An isoleucine near the start of a helix stood out in this site, its greasy side chain touched by several different helices of the starting binder. It belonged to the target, an abortive phage infection protein from Clostridia (the sequence may be just one domain of it), and the binder was a helical miniprotein of 64 residues. All structures here were computed, and every effect on binding was a judgement drawn from a modelled interface, with nothing measured.

Target sequence: MDNYEKIIDKNNGIIYAHKLEDYRMNRHNLNSLVEKKLLKRIAHGIYAKPDKNINEFWLMGEKYKNGIYSHNTASYFYGMTDRTPLQLDMTFPSNNRIKNDLLNVHYIKKEFHDVGLTELKLDDGFVIRIYNVERTICDIIRDRNKIDLQIFNTAINEYMKRKDKNLILLSEYATKFKIEKILAQYMEVLG

Starting binder sequence: DIEERWRRSVGDFNPRQLRFLLKLLRIAGIFDDREYRRMIERLDRSGPEAVYEAIARYLRRAQQ

The predicted pose of the binder on its target:
Amino acid sequence: MDNYEKIIDKNNGIIYAHKLEDYRMNRHNLNSLVEKKLLKRIAHGIYAKPDKNINEFWLMGEKYKNGIYSHNTASYFYGMTDRTPLQLDMTFPSNNRIKNDLLNVHYIKKEFHDVGLTELKLDDGFVIRIYNVERTICDIIRDRNKIDLQIFNTAINEYMKRKDKNLILLSEYATKFKIEKILAQYMEVLG
Amino acid sequence: DIEERWRRSVGDFNPRQLRFLLKLLRIAGIFDDREYRRMIERLDRSGPEAVYEAIARYLRRAQQ
């Protein structure tokens, strides 16, 4: 009896084919586990326990490792909208070219791409890359003409109600993105 | 900790950036209009250093 079950459980039920040496596994071991239905392939190079519920937000982030959840999708995770996104908003460096009907793709210059990058651990134990709340507000302000007015208003209103809002960080980002005047105008009217 | 972040960042703020931050603090209700005008006057007369500790103090109280 091998002890691969402990290794799989230690890794949240997920095995990456490119990390097999880290698990003290080889390709034969992996193929055997799949043949025995102890693992199933859920994406290129990614395997999971058959009974593991796979989080689609996590899986999309694994498929697009340069993608960071942003805009209305980040607002949804922060409770600043009640609308479940129909497409997942992800922001990529401008030298990327992404085509996926499930994504609402945004591009930004590489030097701004990781500003406000953080991780969020979801209730099911999966971790996603996402912008923090303050960067999310900046993206919504910058791209306001592409965002449904009711969704835009709700995001700003809910941000202003947050007890954990970081106005220093918001100020720093607003200066970096050169949106100080327009951000203050909307916050004053909607706040 | 927002106060700790502020203290690490104080040297990075020029007077224009401080004006904007003070405006945000007023909009968010952390300063009332009288406190906001007082901080703007202090910034204009005495420069950035005159408001650093005052901002830290108000941010600490707002978190409580």
């Amino acid at each position: 009896m091998d002890n691969y079950e402990k290794i799989i459980d230690k890794n949240n039920g997920i095995i990456y084919a490119h990390k097999l040496e880290d698990y003290r596994m080889n390709r034969h071991n992996l193929n055997s586990l799949v043949e025995k239905k102890l693992l199933k392939r859920i994406a290129h190079g990614i395997y999971a326990k058959p009974d593991k519920n796979i989080n689609e937000f996590w899986l999309m982030g694994e498929k697009y490792k340069n993608g960071i959840y942003s805009h209305n999708t980040a607002s949804y995770f922060y409770g600043m909208t009640d609308r479940t996104p129909l497409q997942l908003d992800m922001t990529f460096p401008s030298n990327n070219r992404i085509k996926n009907d499930l994504l609402n793709v945004h591009y930004i210059k590489k030097e701004f791409h990781d500003v406000g990058l953080t991780e969020l651990k979801l209730d099911d134990g999966f971790v996603i890359r996402i912008y923090n709340v303050e960067r999310t507000i900046c993206d919504i302000i910058r791209d306001r003409n592409k965002i449904d007015l009711q969704i835009f208003n709700t995001a700003i209103n809910e941000y202003m109600k947050r007890k954990d809002k970081n106005l220093i960080l918001l100020s720093e980002y607003a200066t970096k993105f050169k949106i100080e005047k327009i951000l203050a105008q909307y916050m004053e009217v909607l706040g | 900790d927002i106060e700790e972040r502020w203290r690490r960042s104080v040297g990075d703020f020029n007077p224009r950036q401080l004006r904007f931050l003070l405006k945000l603090l007023r909009i968010a209700g952390i300063f009332d209009d009288r406190e906001y005008r007082r901080m703007i006057e202090r910034l204009d007369r005495s420069g950035p250093e005159a408001v650093y500790e005052a901002i830290a103090r108000y941010l600490r109280r707002a978190q409580q």

That isoleucine, the target's Ile168, met the binder's Trp6 from helix 1, Leu21 from helix 2 and Leu59 from helix 4. Binder helix 2 also laid Phe20, Leu24 and Ile27 across a surface running from the target's Ser171 and Ala174 to Ala184 and Met187. The target's Glu180 and Glu188 formed salt bridges with the binder's Arg16 and Arg26, respectively. Each mutation below was made in the binder and compared with the running best, initially this starting design.

## Trial 1: S9R

S9R was predicted to be helpful. In helix 1, Ser9 had only grazed the target's Glu172, whereas arginine formed a salt bridge with it and lay against Ile168. Arginine probably suited this spot because its long stem can cover a hydrophobic neighbour while its positive tip reaches an acid. The binder's Val10 also gained contact with Ile168, and Leu21 with the target's Leu167. This design became the running best.

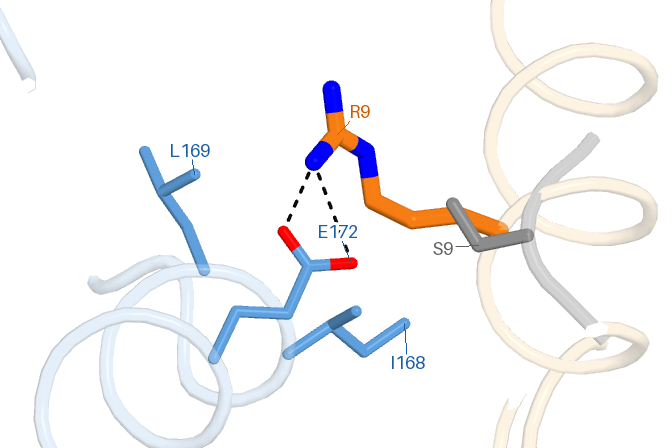
S9R, with the old side chain in gray, the new one in orange and the target's Ile168, Leu169 and Glu172 in blue. Only one of the repeated predictions is pictured each time, with dashes for its possible hydrogen bonds; the text follows the consensus of the predictions, so the two can differ.

## Trial 2: I27Y and I30F

With I27Y and I30F together, the binder was predicted to bind worse. Ile27 in helix 2 had rested against the target's Ala184, Met187 and Glu188. Tyrosine kept only Glu188, to which it hydrogen bonded. In the following loop, Ile30 had brushed the target's Leu167, and phenylalanine found no lasting partner. Lost hydrophobic packing was a plausible cause, but the two mutations could not be judged separately, and both were dropped.

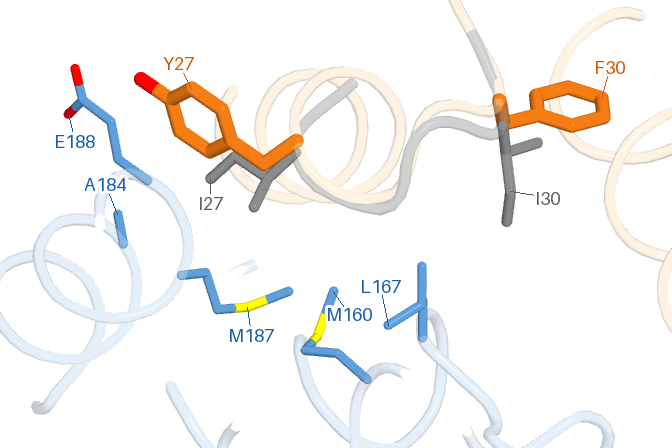
I27Y and I30F, shown with the target's Met160, Leu167, Ala184, Met187 and Glu188.

## Trial 3: K23E

The design carrying K23E was predicted to bind better. Lys23 in helix 2 had leaned on the target's Ala184, which the glutamate scarcely reached, so the contacts did not explain the gain. One possibility was that a negative charge steadied the binder's own arginine-rich helix. Glu23 joined Arg9 in the running best.

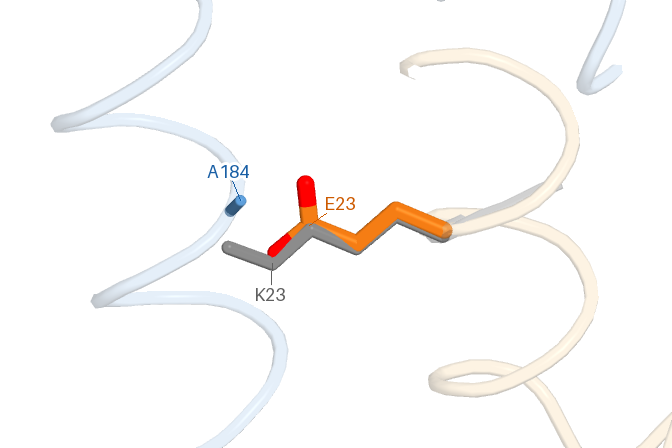
K23E beside the target's Ala184.

## Trial 4: I55E

A glutamate in helix 4, I55E, was predicted to be harmful. Ile55 had been at the edge of the target's Ile168, and Glu55 made fuller contact with it. However, the binder's Trp6 lost the target's Asn166 and Leu169, and Leu21 lost Leu167. Placing a charge against a hydrophobic side chain can cost it favorable contact with water, which may have outweighed the closer fit. Ile55 stayed.

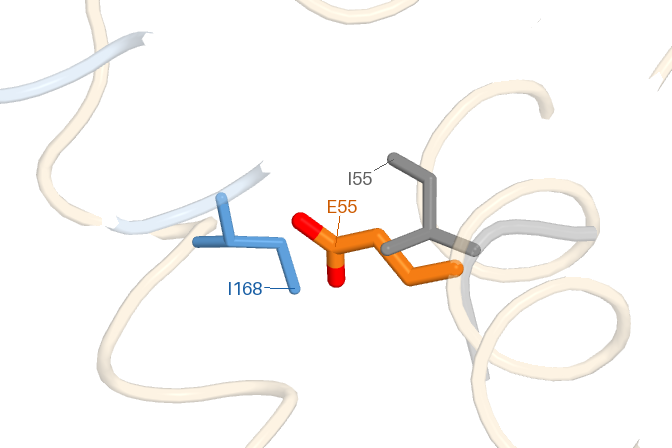
I55E next to the target's Ile168.

## Trial 5: Q17N

Shortening a helix 2 side chain with Q17N gave a design predicted to bind worse. Gln17 had lain against the target's Thr175, and asparagine kept that contact while adding a hydrogen bond. Meanwhile, helix 1 lost contacts from Trp6 to the target's Asn166 and Leu169, and from Val10 to Ile168. The shorter residue may have shifted the binder as it reached for Thr175, and asparagine is also less comfortable in helices. Gln17 was retained.

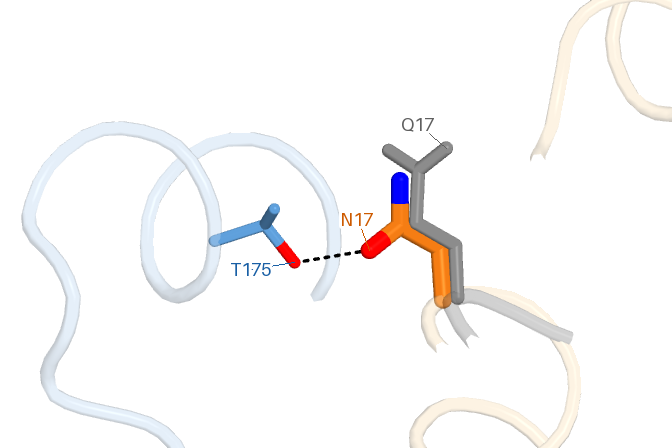
Q17N with the target's Thr175.

## Trial 6: F20Q

F20Q was predicted to be very harmful. Phe20, in the middle of helix 2, had covered the target's Ser171, Ala174 and Glu180. With glutamine there, the binder could not be placed reliably on the target, so no new contacts could be read. A flexible, polar amide was presumably a poor substitute for a flat, nonpolar ring. The mutation was rejected.

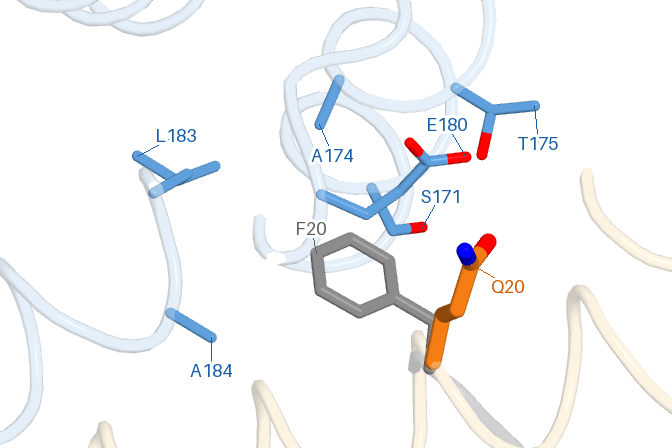
F20Q laid onto the earlier design's pose, among the target's Ser171, Ala174, Thr175, Glu180, Leu183 and Ala184.

## Trial 7: R9S

Restoring the original serine with R9S was predicted to weaken binding. The salt bridge to the target's Glu172 disappeared, leaving only a glancing touch, and the nearby Trp6 and Val10 lost contacts too. This mirrored the first trial, now with Glu23 present, and supported the idea that the arginine helped hold helix 1 against the target. Arg9 stayed.

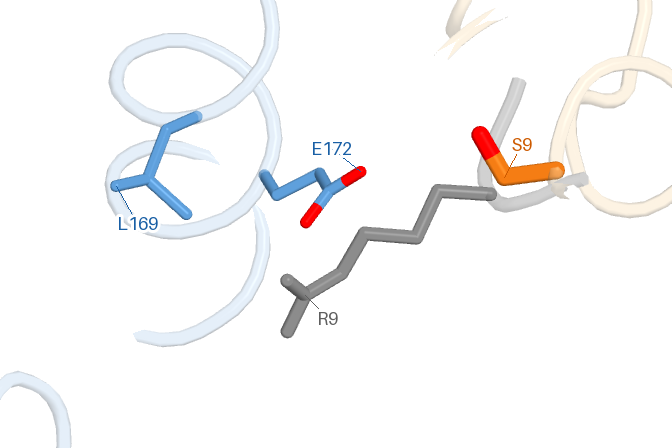
R9S near the target's Leu169 and Glu172.

## Trial 8: Y58V

The Y58V variant was predicted to bind worse. From helix 4, Tyr58 had hydrogen bonded to the backbone of the target's Lys165 and Leu167 while nestling against Leu167 and Ile168. Valine, much shorter and without a hydroxyl, made no persistent contact with the target. Tyrosine seemed to do two jobs here, covering hydrophobic side chains and satisfying backbone polar groups where a loop entered a helix. It was kept.

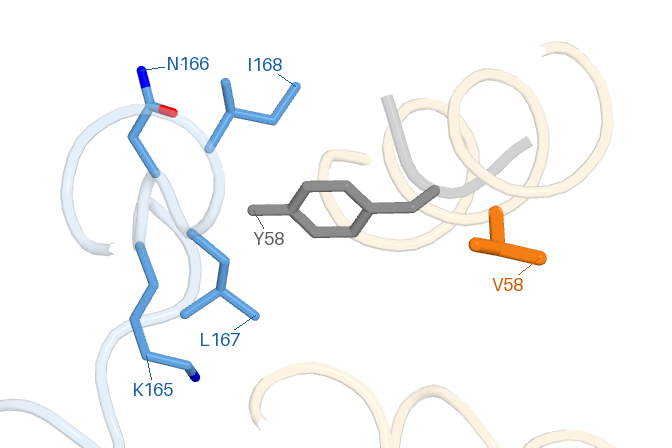
Y58V with the target's Lys165, Asn166, Leu167 and Ile168.

## Trial 9: F20H

For F20H, the prediction was much worse binding. Histidine still touched the target's Ser171 and Glu180, and it added hydrogen bonds to Ser171 and the Glu180 backbone. It lost phenylalanine's contact with Ala174, however, and the binder's Tyr58 lost its backbone hydrogen bonds. Together with the glutamine result, this suggested that nonpolar coverage mattered more here than polar bonds, which largely replace bonds already made to water. Phe20 remained.

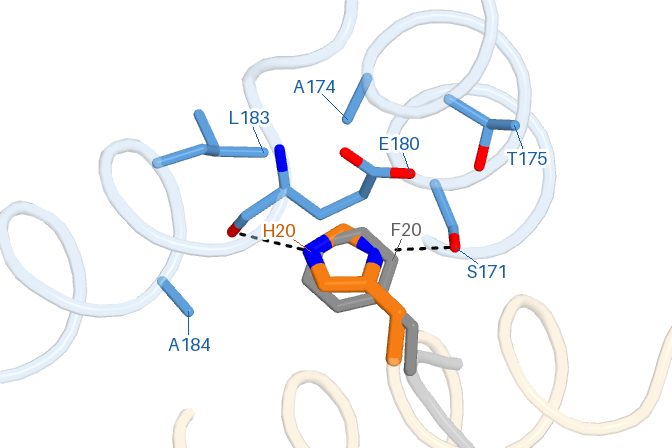
F20H among the target's Ser171, Ala174, Thr175, Glu180, Leu183 and Ala184.

## Trial 10: I27K

I27K was predicted to do substantial harm. Lysine kept the isoleucine's contacts with the target's Ala184, Met187 and Glu188, adding a hydrogen bond to the Ala184 backbone and a salt bridge to Glu188. Yet the binder's Arg26 lost its own bridge to Glu188, while Leu21 and Leu24 lost the target's Ser171 and Leu170, respectively. The lysine apparently took over an existing charge pair and disturbed the packing along helix 2. It was not carried forward.

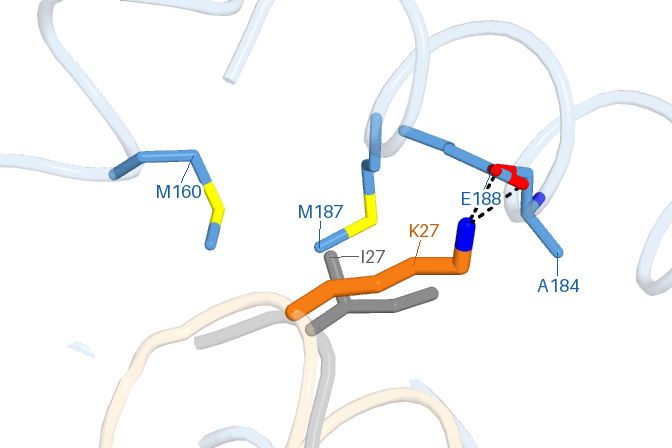
I27K beside the target's Met160, Ala184, Met187 and Glu188.

## Trial 11: L21H

Histidine at another helix 2 position, L21H, was predicted to bind far worse. Leu21 had fitted against the target's Leu167, Ile168 and Ser171, and without it the model gave no trustworthy arrangement of the complex. A rigid, polar ring was probably ill suited to such a hydrophobic patch. The leucine was left in place.

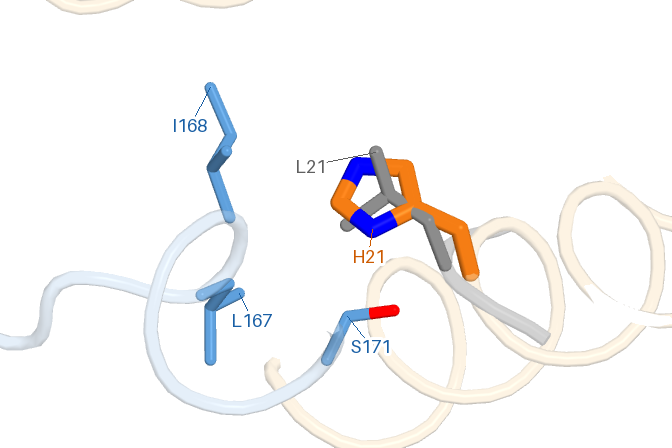
L21H with the target's Leu167, Ile168 and Ser171.

## Trial 12: F20Y

F20Y, which added only a hydroxyl, was predicted to be severely harmful. Phenylalanine had sat against the target's Ser171, Ala174 and Glu180, but the tyrosine variant's position on the target was too uncertain to interpret. The hydroxyl may have lacked room or a bonding partner. Glutamine, histidine and tyrosine all brought polar atoms to this spot, and all fared far worse, suggesting a preference for a wholly nonpolar side chain. Phe20 was kept again.

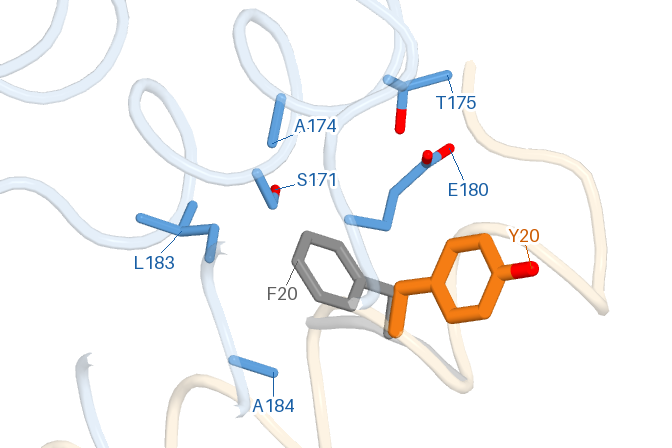
F20Y laid onto the earlier design's pose, with the target's Ser171, Ala174, Thr175, Glu180, Leu183 and Ala184.

## Trial 13: I27F

Much worse binding was predicted for I27F. Phenylalanine kept the target's Met187 but left Ala184 and Glu188, reaching instead to Met160, Leu190 and Gly191. The binder's Arg26 lost its salt bridge, and Gln17 lost the target's Thr175. Being hydrophobic was evidently not enough. Considering the lysine and, more tentatively, the tyrosine as well, this position seemed to need isoleucine's compact shape, and Ile27 stayed.

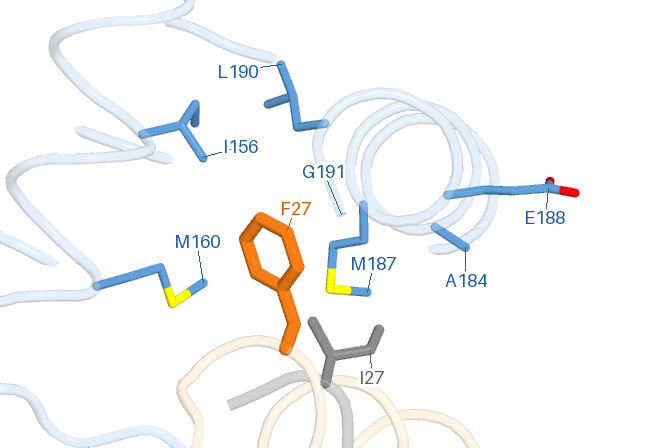
I27F among the target's Ile156, Met160, Ala184, Met187, Glu188, Leu190 and Gly191.

## Trial 14: E23W

E23W was predicted to be highly harmful. Glu23 had only skimmed the target's Ala184, yet with tryptophan no dependable bound structure emerged. Lysine and glutamate are both flexible and can turn toward water, whereas a large, rigid ring may have crowded the interface. That remained a guess without new contacts to inspect. The running best kept Glu23.

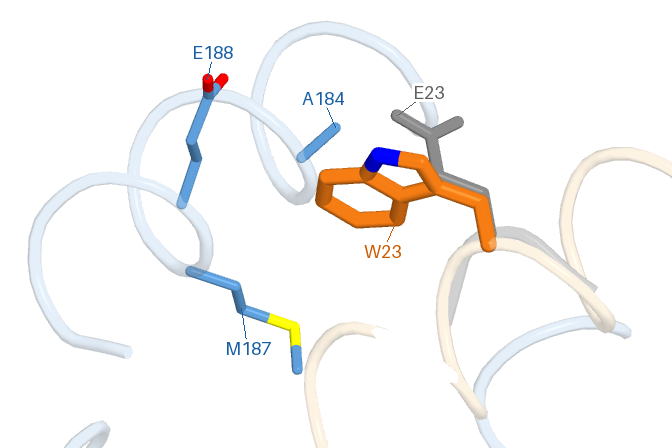
E23W near the target's Ala184, Met187 and Glu188.

## Trial 15: W6S and D12S

Two helix 1 mutations, W6S and D12S, were together predicted to be helpful. Trp6 had contacted the target's Asn166, Ile168 and Leu169, while serine just brushed the first two. Neither aspartate nor serine at position 12 had a steady partner on the target. The binder's Arg9 regained contact with Ile168, perhaps using space the tryptophan had vacated, though removing an acid might also have helped near the target's Glu172. Neither mutation could be credited alone, and both entered the running best.

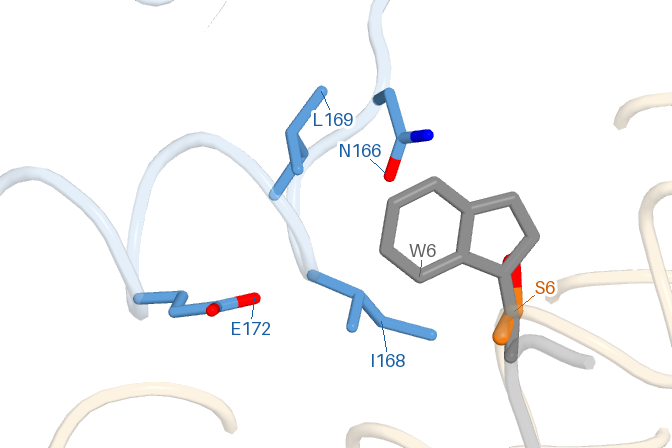
W6S and D12S, shown with the target's Asn166, Ile168, Leu169 and Glu172.

## Trial 16: D1S

D1S was predicted to be harmless, with binding about the same. Neither aspartate nor serine at the binder's N-terminus made lasting contact with the target, so there was probably little to gain or lose. The running best was unchanged.

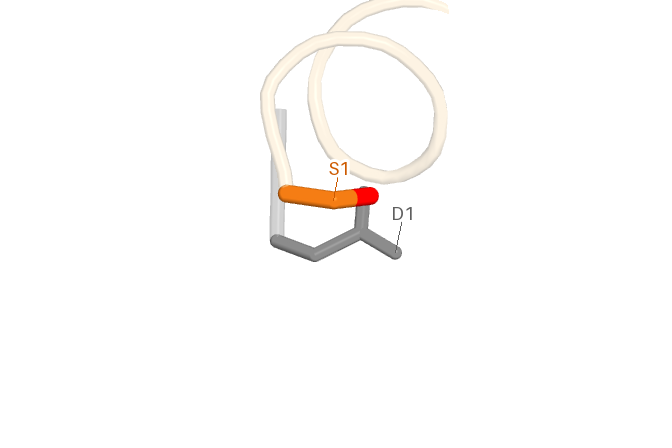
D1S, with no target residue close enough to be drawn.

## Trial 17: L25M

Predicted binding hardly changed with L25M. Leu25 in helix 2 had rested on the target's Leu167, which methionine touched only lightly. The binder's Leu59 picked up contact with Leu167, while Gln17 lost the target's Thr175. Exchanging one hydrophobic side chain for another seemed tolerable here, but it offered no advantage, and Leu25 was retained.

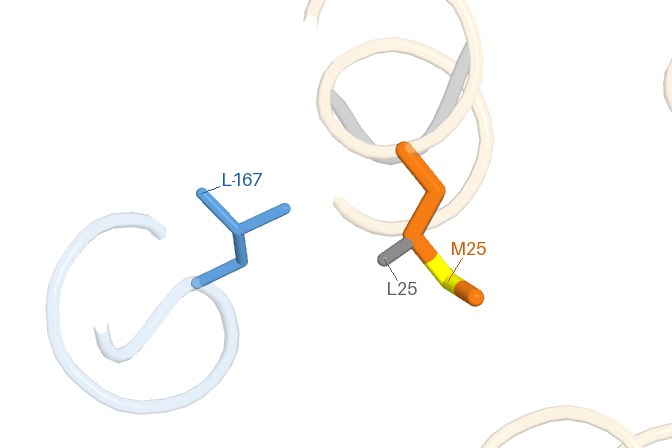
L25M beside the target's Leu167.

## The final design

The best design overall came from trial 15. It carried W6S, S9R, D12S and K23E, and was predicted to bind far better than the start, with a confidently modelled interface.

Final binder sequence: DIEERSRRRVGSFNPRQLRFLLELLRIAGIFDDREYRRMIERLDRSGPEAVYEAIARYLRRAQQ

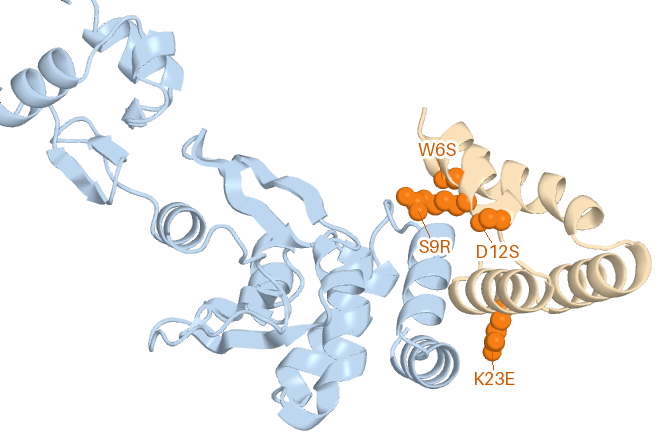
The whole final complex, with the target in pale blue, the binder in pale orange and the side chains that differ from the start as orange spheres.

## What this target wants

The predictions favored a hydrophobic stripe along binder helix 2. It comprised Phe20 over the target's Ser171, Ala174 and Glu180, Leu21 against Leu167 and Ile168, and a compact Ile27 against Ala184 and Met187. Leu24, never mutated, lay between them. From either side of the target's Ile168, the favored binder supplied Arg9, which also paired with Glu172, and Tyr58, which also bonded to the backbone of Lys165 and Leu167.

Around this core, the predictions preferred glutamine to asparagine at binder position 17 and glutamate to lysine at 23, and Arg26 paired with the target's Glu188. Small serines at 6 and 12 were favored as a pair. The changes to avoid were polar groups at 20 and 21, aromatic rings or lysine at 27, tryptophan at 23, glutamate at 55 and a short side chain at 9 or 58. At this site, a new hydrogen bond or salt bridge was not predicted to pay off when it came at the expense of existing packing.